# Fitting a minibinder to a periplasmic heavy metal sensor

The surface this binder covers is mostly helical, with aromatic and methionine-rich patches bordered by charged side chains. It belongs to a periplasmic heavy metal sensor from a Prevotellaceae bacterium.

Target sequence: MSMKTYKRLNWLQRATCAIVIMVAAMAGMYAQPKGERFSPEQFRVHLEGYISHEAGLTASEGKAFFPLFHEMKEKQHKLQDKIFRLKRNGPASNASDKDFATAVLNIKSLEVKKAELEEQYYKKMCKAIPARKVYLAMKAEDRFHRKMLRDFKRRGSRK

Starting binder, 78 residues: DFYREFLYYYLQKIKKRVKNVFKDDDDLDIALSILKNIIKLAKKSSIEVAFKALLNFVKAVFDDDDPEDDFELFSKFL

Co-folded model of the target and the binder:
């Protein structure tokens, strides 16, 4: 069995739960609820509106803050994707101890770079708007996503 | 209710990340096909069901080291 065939079977086996859920849900789709409006372009507006309201950002402060915020996220995602690729393409089980050390340290080096990148952007944000508002914005973003994830688990059709 | 909009946004963000992580990978088309069906569930089925499918897909695809909670896992995409 080739390395690519083994790798495909492994992650597909782990995906079995998602596939089973999809098959079961597709069997129920013939009794569909009424169509739902999706507006993917509106999420950014809602997130920024929530942060601005919670942190008390003025329009000019938002114009200074949000480009930095989104640029930071984009760069963090690129570093995180490299980490995902390293973990996905990790050493073979029979690789040398040196190869495993290299893999571990490469991953940890990228985690350090992510943290350093975040610090650099928060320094820029604190120069662009009052630091009190940067702190409140940081807390607001966290609350927004935690609430959304919690509500996805609990809302469904119950509300 | 705007919860479907937010779930759809998370699905689109994860789709972008799958494209980046699976770039030049033979399994890209299969991973995107699974996501396409989860997006269909988000539009036409219960939000809870679609989120459960997404959570299991993310765990399978990204092989995270047993995250302590769902927020820890998703924070890598948010």
């Amino acid at each position: 069995m080739s390395m690519k065939t083994y790798k495909r079977l492994n992650w597909l086996q782990r995906a079995t739960c998602a596939i089973v859920i999809m098959v079961a849900a597709m069997a129920g789709m013939y009794a569909q609820p009424k169509g739902e409006r999706f507006s993917p372009e509106q999420f950014r507006v809602h997130l920024e509106g929530y942060i601005s309201h919670e942190a008390g950002l003025t329009a000019s402060e938002g114009k200074a803050f949000f480009p930095l915020f989104h640029e930071m996220k984009e760069k963090q995602h690129k570093l995180q994707d490299k980490i995902f690729r390293l973990k996905r393409n990790g050493p073979a089980s029979n690789a040398s101890d040196k190869d495993f050390a290299t893999a571990v340290l490469n991953i940890k080096s990228l985690e350090v770079k992510k943290a350093e990148l975040e610090e650099q952007y928060y320094k820029k944000m604190c120069k662009a708007i009052p630091a009190r508002k940067v702190y409140l914005a940081m807390k607001a973003e966290d609350r927004f996503h935690r609430k959304m994830l919690r509500d996805f688990k609990r809302r469904g059709s119950r509300k | 209710d705007f919860y479907r909009e937010f779930l759809y946004y998370y699905l689109q963000k994860i789709k972008k990340r799958v494209k980046n992580v699976f770039k030049d990978d033979d399994d890209l088309d299969i991973a995107l096909s699974i996501l396409k069906n989860i997006i269909k569930l988000a539009k036409k089925s219960s939000i809870e069901v679609a989120f459960k499918a997404l959570l299991n897909f993310v765990k399978a695809v990204f092989d995270d080291d047993d995250p302590e909670d769902d927020f820890e896992l998703f924070s890598k995409f948010l």

All structures and effects of substitutions here are computed predictions, not measurements. Each mutant is built on and compared with the template, the best design so far, and only an improvement is carried forward. Substitutions are always in the binder.

## Mutant 1

Q: F51 rests against target L149, F152 and K153, while loop residue D64 grazes target K87. With F51I and D64Y, is predicted binding tightened or loosened?

A: Loosened, by the look of it. I51 reaches only target F152, and Y64 finds no steady partner. Losing the broad ring at 51 may be the cost.

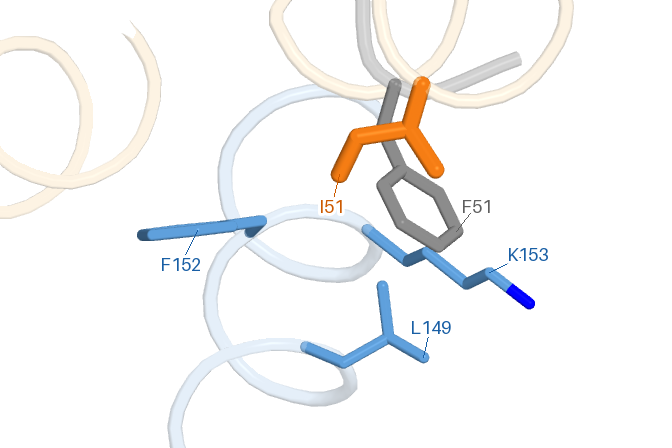
F51I beside target L149, F152 and K153, with the old side chain gray, the new one orange and target residues blue. In every panel, a dashed line is a polar contact in that particular model; the text follows the consensus of the predictions, so the two can differ.

## Mutant 2

Q: Y10 hydrogen-bonds to target H145 and touches L149 and F152; D27 engages target R8, W11 and R88. Is the Y10E, D27E mutant expected to keep, gain or lose binding?

A: Likely to lose a great deal. E10 merely brushes target F43. E27 still pairs with target R88 but loses the R8 salt bridge and W11 hydrogen bond. A charge probably suits the greasy patch at 10 poorly, though both substitutions may contribute.

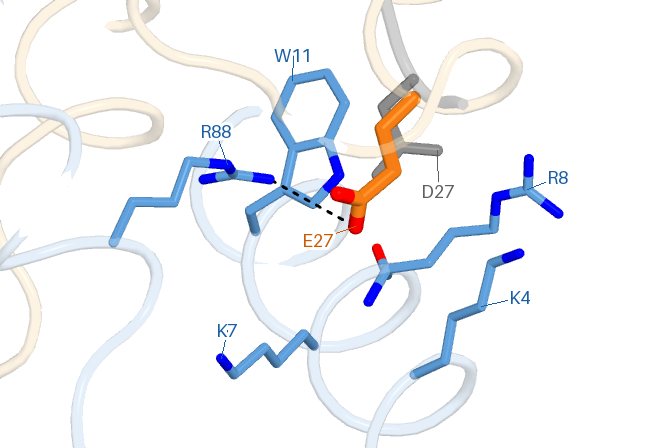
D27E with target K4, K7, R8, W11 and R88.

## Mutant 3

Q: N37 skims target M22 and M26; K76 lies against target Q80 and F84, near the like-charged K87. Are N37V and K76M predicted to strengthen or weaken binding?

A: Neither; predicted binding stays about the same. V37 grazes target I19, and M76 retains target Q80 and F84, suggesting that this packing needs no charge.

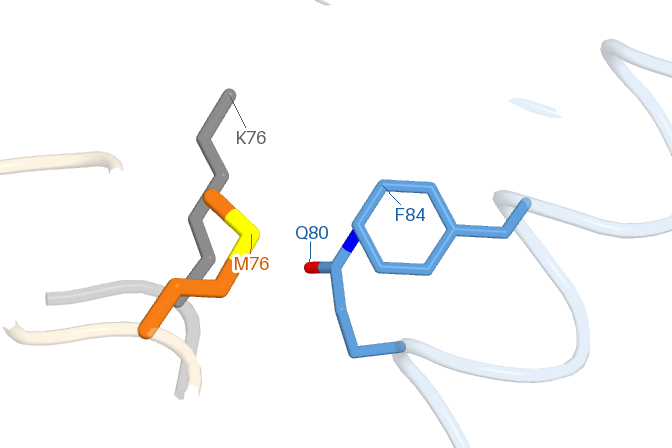
K76M with target Q80 and F84.

## Mutant 4

Q: F22 leans on target R88, and F51 on target L149, F152 and K153. Are F22P and F51V harmful or helpful to the modelled complex?

A: Very harmful. The binder can no longer be placed reliably. Proline may disrupt helix 1, and valine may be too small to replace a ring.

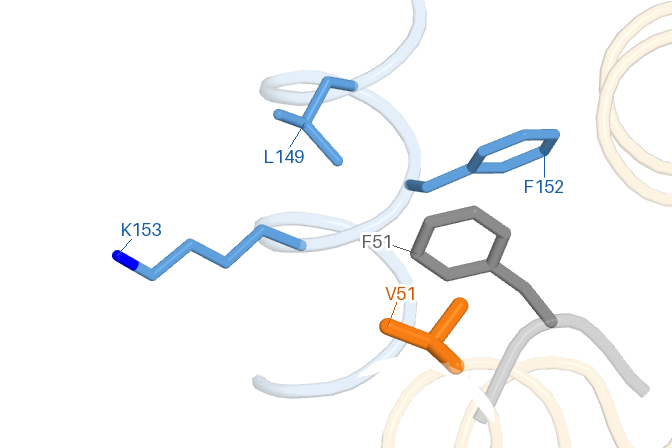
F51V with target L149, F152 and K153.

## Mutant 5

Q: K43 touches target F38; binder F77 meets target F84 and makes a backbone hydrogen bond to target H77. Are K43D and F77N harmful or helpful?

A: Very harmful, apparently: the prediction yields no trustworthy arrangement to inspect. Both replacements are short and polar, so lost nonpolar packing is a plausible cause.

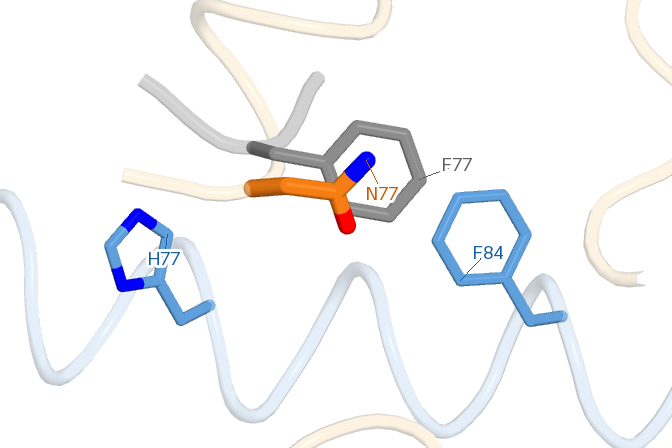
F77N with target H77 and F84.

## Mutant 6

Q: Loop residue D25 forms a salt bridge with target R88, and I47 touches target F152. What is the call on D25E with I47F: keep, cut or indifferent?

A: Cut; predicted binding worsens. F47 meets target R155 instead, and neither E25 nor binder D27 pairs with target R88. That charged cluster may depend on side-chain length.

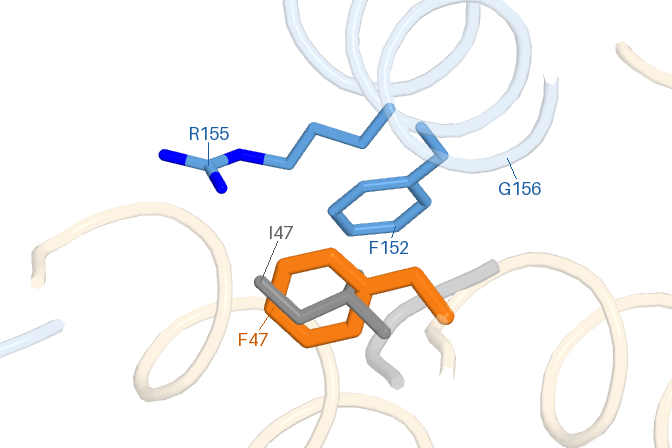
I47F with target F152, R155 and G156.

## Mutant 7

Q: E5 only brushes target R37, F38, Q42 and H46, as A53 does target A18, I21 and M22. With E5L and A53Y, is modelled binding tightened or loosened?

A: Tightened, it seems, and both substitutions enter the template. L5 settles against target F38, while Y53 has no steady contact here. Leucine probably suits the aromatic neighbor better than glutamate, but its effect is not isolated.

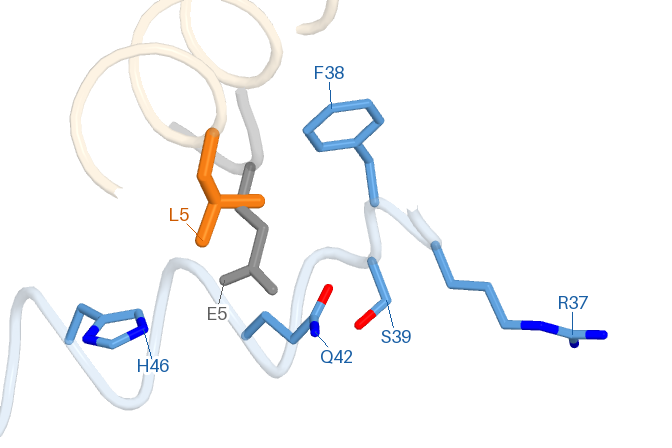
E5L with target R37, F38, S39, Q42 and H46.

## Mutant 8

Q: L41 in helix 2 now lacks a steady partner, and K76 touches target Q80 and F84. Should we expect L41F with K76R to keep, gain or lose binding?

A: Likely to lose binding. F41 reaches target M22 and M26, and R76 preserves the lysine's packing, so the contacts leave the loss unexplained.

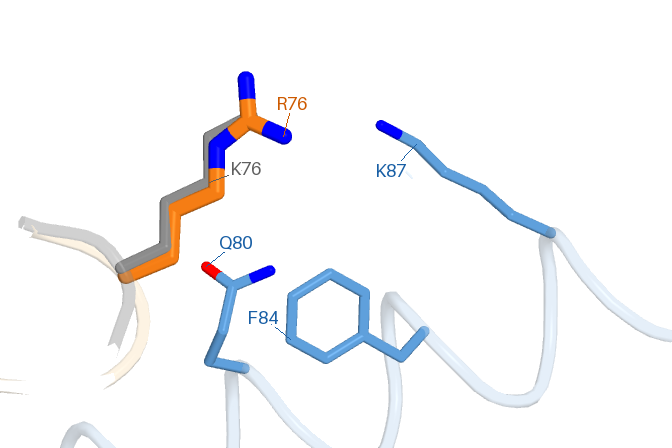
K76R with target Q80, F84 and K87.

## Mutant 9

Q: In helix 3, F51 covers target L149, F152 and K153, while A60 has no stable contact. Are F51M and A60D predicted to strengthen or weaken binding?

A: Neither; the prediction hardly moves. M51 touches target F152 and R155, and D60 forms a salt bridge with target R14. These gains may offset the missing ring.

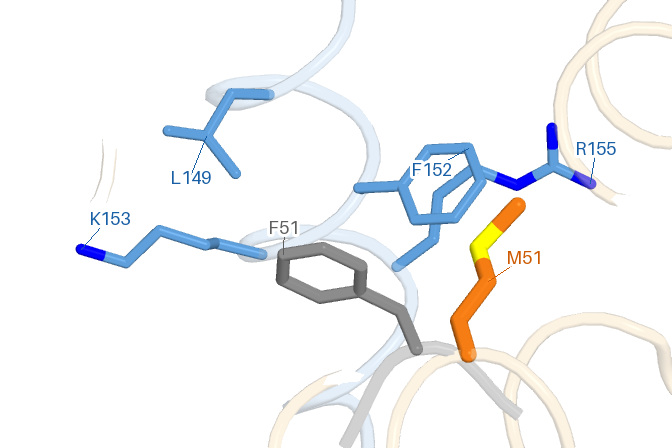
F51M with target L149, F152, K153 and R155.

## Mutant 10

Q: Loop residue D26 has no lasting partner, while D27 pairs with target R88. Are D26Y and D27E harmful or helpful to the predicted complex?

A: Harmful. Y26 gains no firm contact, and although E27 holds target R88, binder D25 lets go of it. That also happened in mutant 2, hinting that the longer acid disturbs its neighbor.

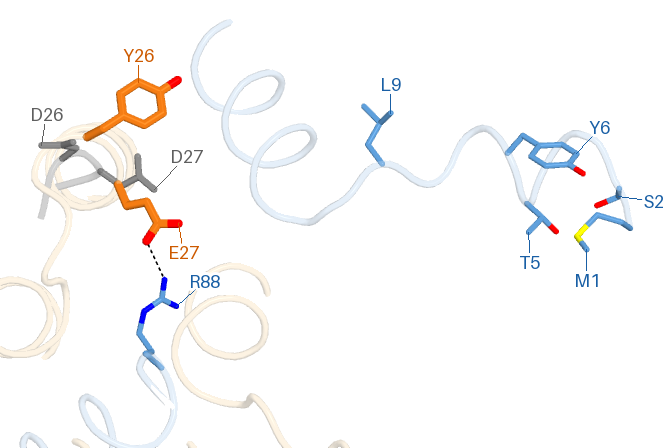
D27E and D26Y with target M1, S2, T5, Y6, L9 and R88.

## Mutant 11

Q: F62 touches target F84, and F71 in helix 4 lies across target H145, R146 and L149. Are F62Y and F71E harmful or helpful?

A: Very harmful, according to the prediction. Y62 keeps its partner; E71 gains salt bridges to target R146 and R150 but leaves H145. Charge pairs seem a poor exchange for this ring's packing.

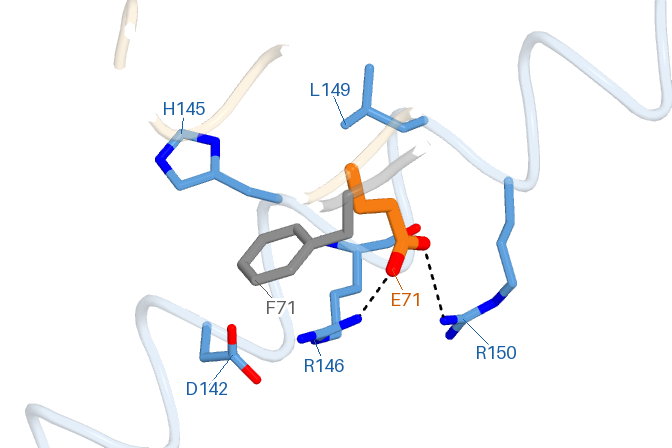
F71E with target D142, H145, R146, L149 and R150.

## Mutant 12

Q: F51 contacts target L149, F152 and K153, and F71 contacts target H145, R146 and L149. Give me a call on F51L with F71Y: keep, cut or indifferent?

A: Cut; computed binding worsens. Y71 retains its packing and adds a hydrogen bond to target D142, but L51 reaches only target F152. As with isoleucine, reduced coverage at 51 is a likely contributor.

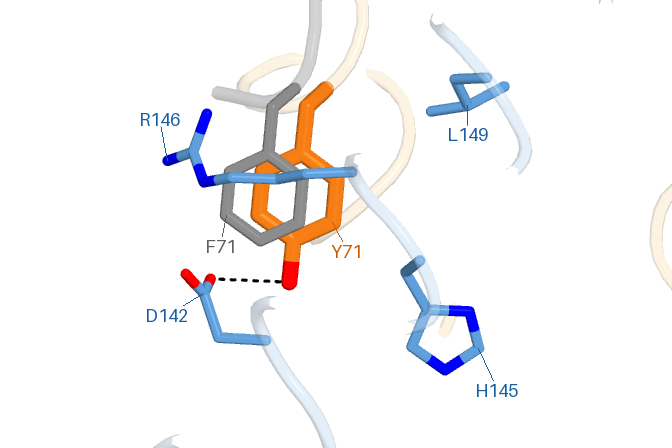
F71Y with target D142, H145, R146 and L149.

## Mutant 13

Q: In helix 1, F6 sits among target F43, H46, F144 and M148, and Y8 against target F38. With F6Y and Y8L, is predicted binding tightened or loosened?

A: Tightened, by the look of it, and both join the template. Y6 leaves target H46, adds H145 and F152, and hydrogen-bonds to H145; L8 keeps target F38. The hydroxyl may anchor the ring, though either substitution could supply the gain.

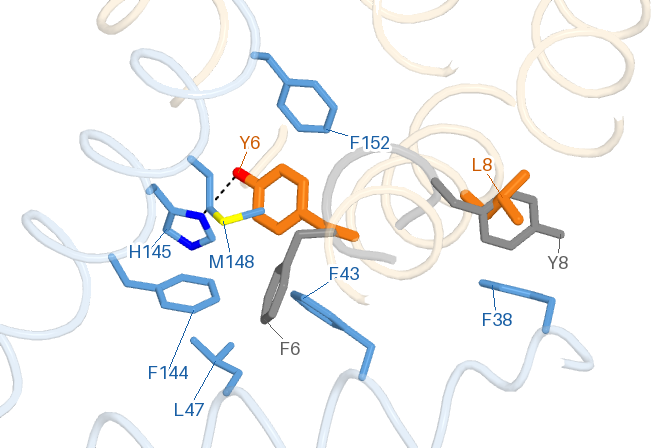
F6Y and Y8L with target F38, F43, L47, F144, H145, M148 and F152.

## Mutant 14

Q: Y3 lies against target M148, D151, F152 and R155, hydrogen-bonding to D151; I39 has no steady contact. Is the Y3M, I39F mutant expected to keep, gain or lose binding?

A: Likely to lose binding. M3 keeps the same neighbors without the hydrogen bond, and F39 finds no partner. Binder Y10 also slips off target F43 and H145. The missing hydroxyl may matter.

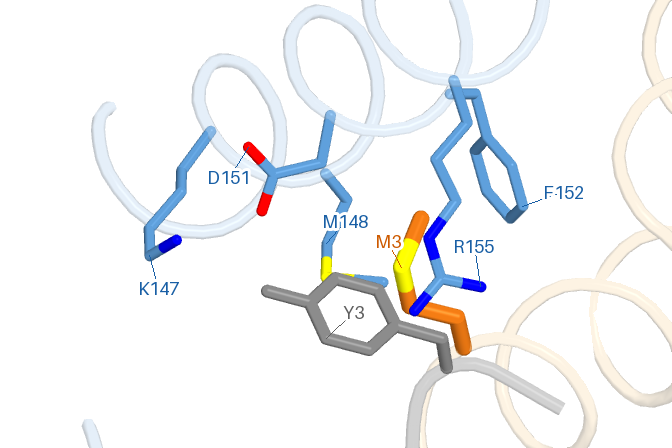
Y3M with target K147, M148, D151, F152 and R155.

## Mutant 15

Q: F22 rests on target R88, and F62 on target F84. Are F22L and F62Y predicted to strengthen or weaken binding?

A: Neither; predicted binding is roughly level. Both keep their partners, although the binder shifts. This apparent tolerance of F62Y points toward F71E as the trouble in mutant 11.

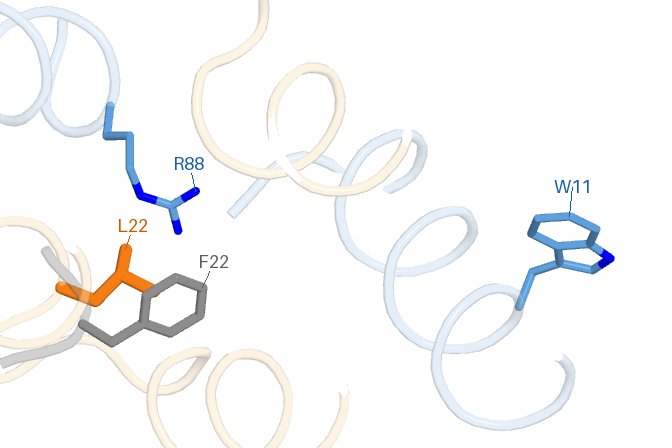
F22L with target W11 and R88.

## Mutant 16

Q: Y3 hydrogen-bonds to target D151 amid M148, F152 and R155, and terminal L78 touches target H145. Are Y3M and L78T harmful or helpful to the modelled complex?

A: Harmful. T78 still meets target H145, but M3 loses the hydrogen bond and target R155. A second setback involving Y3M suggests that tyrosine matters here.

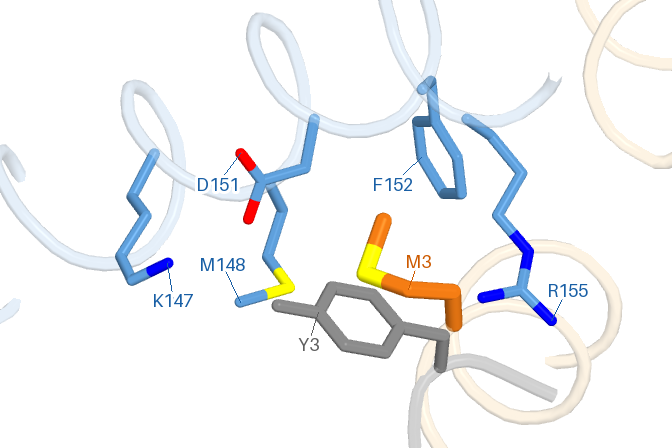
Y3M with target K147, M148, D151, F152 and R155.

## What the target wants

The best design is mutant 13, which carries E5L, F6Y, Y8L and A53Y. Its interface is confidently modelled, and it is predicted to bind far better than the start.

Final sequence: DFYRLYLLYYLQKIKKRVKNVFKDDDDLDIALSILKNIIKLAKKSSIEVAFKYLLNFVKAVFDDDDPEDDFELFSKFL

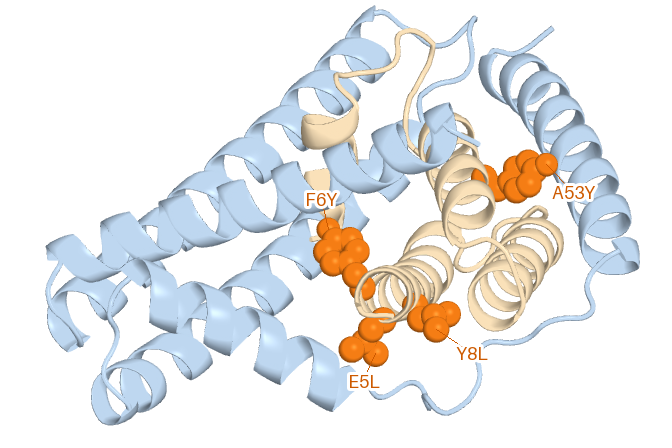
The final complex, with the target pale blue, the binder pale orange and substituted side chains as orange spheres.

Because substitutions came in pairs, preferences at single positions are inferences. The predictions favor a hydrophobic face on binder helix 1, with leucines at 5 and 8 against target F38. They also favor tyrosines at 3 and 6, which cover target M148 and F152 while hydrogen-bonding to target D151 and H145, respectively.

Elsewhere they favor phenylalanines at binder 51 and 71 around target L149, another at 77 against target F84, and short aspartates at 25 and 27 facing target R88. Binder positions 22 and 62 appear to accept conservative changes.

The predictions disfavor mutants with acids replacing the rings at binder 10 or 71, branched aliphatic residues at 51, methionine at 3, glutamate at 25 or 27, proline at 22, or short polar residues at both 43 and 77.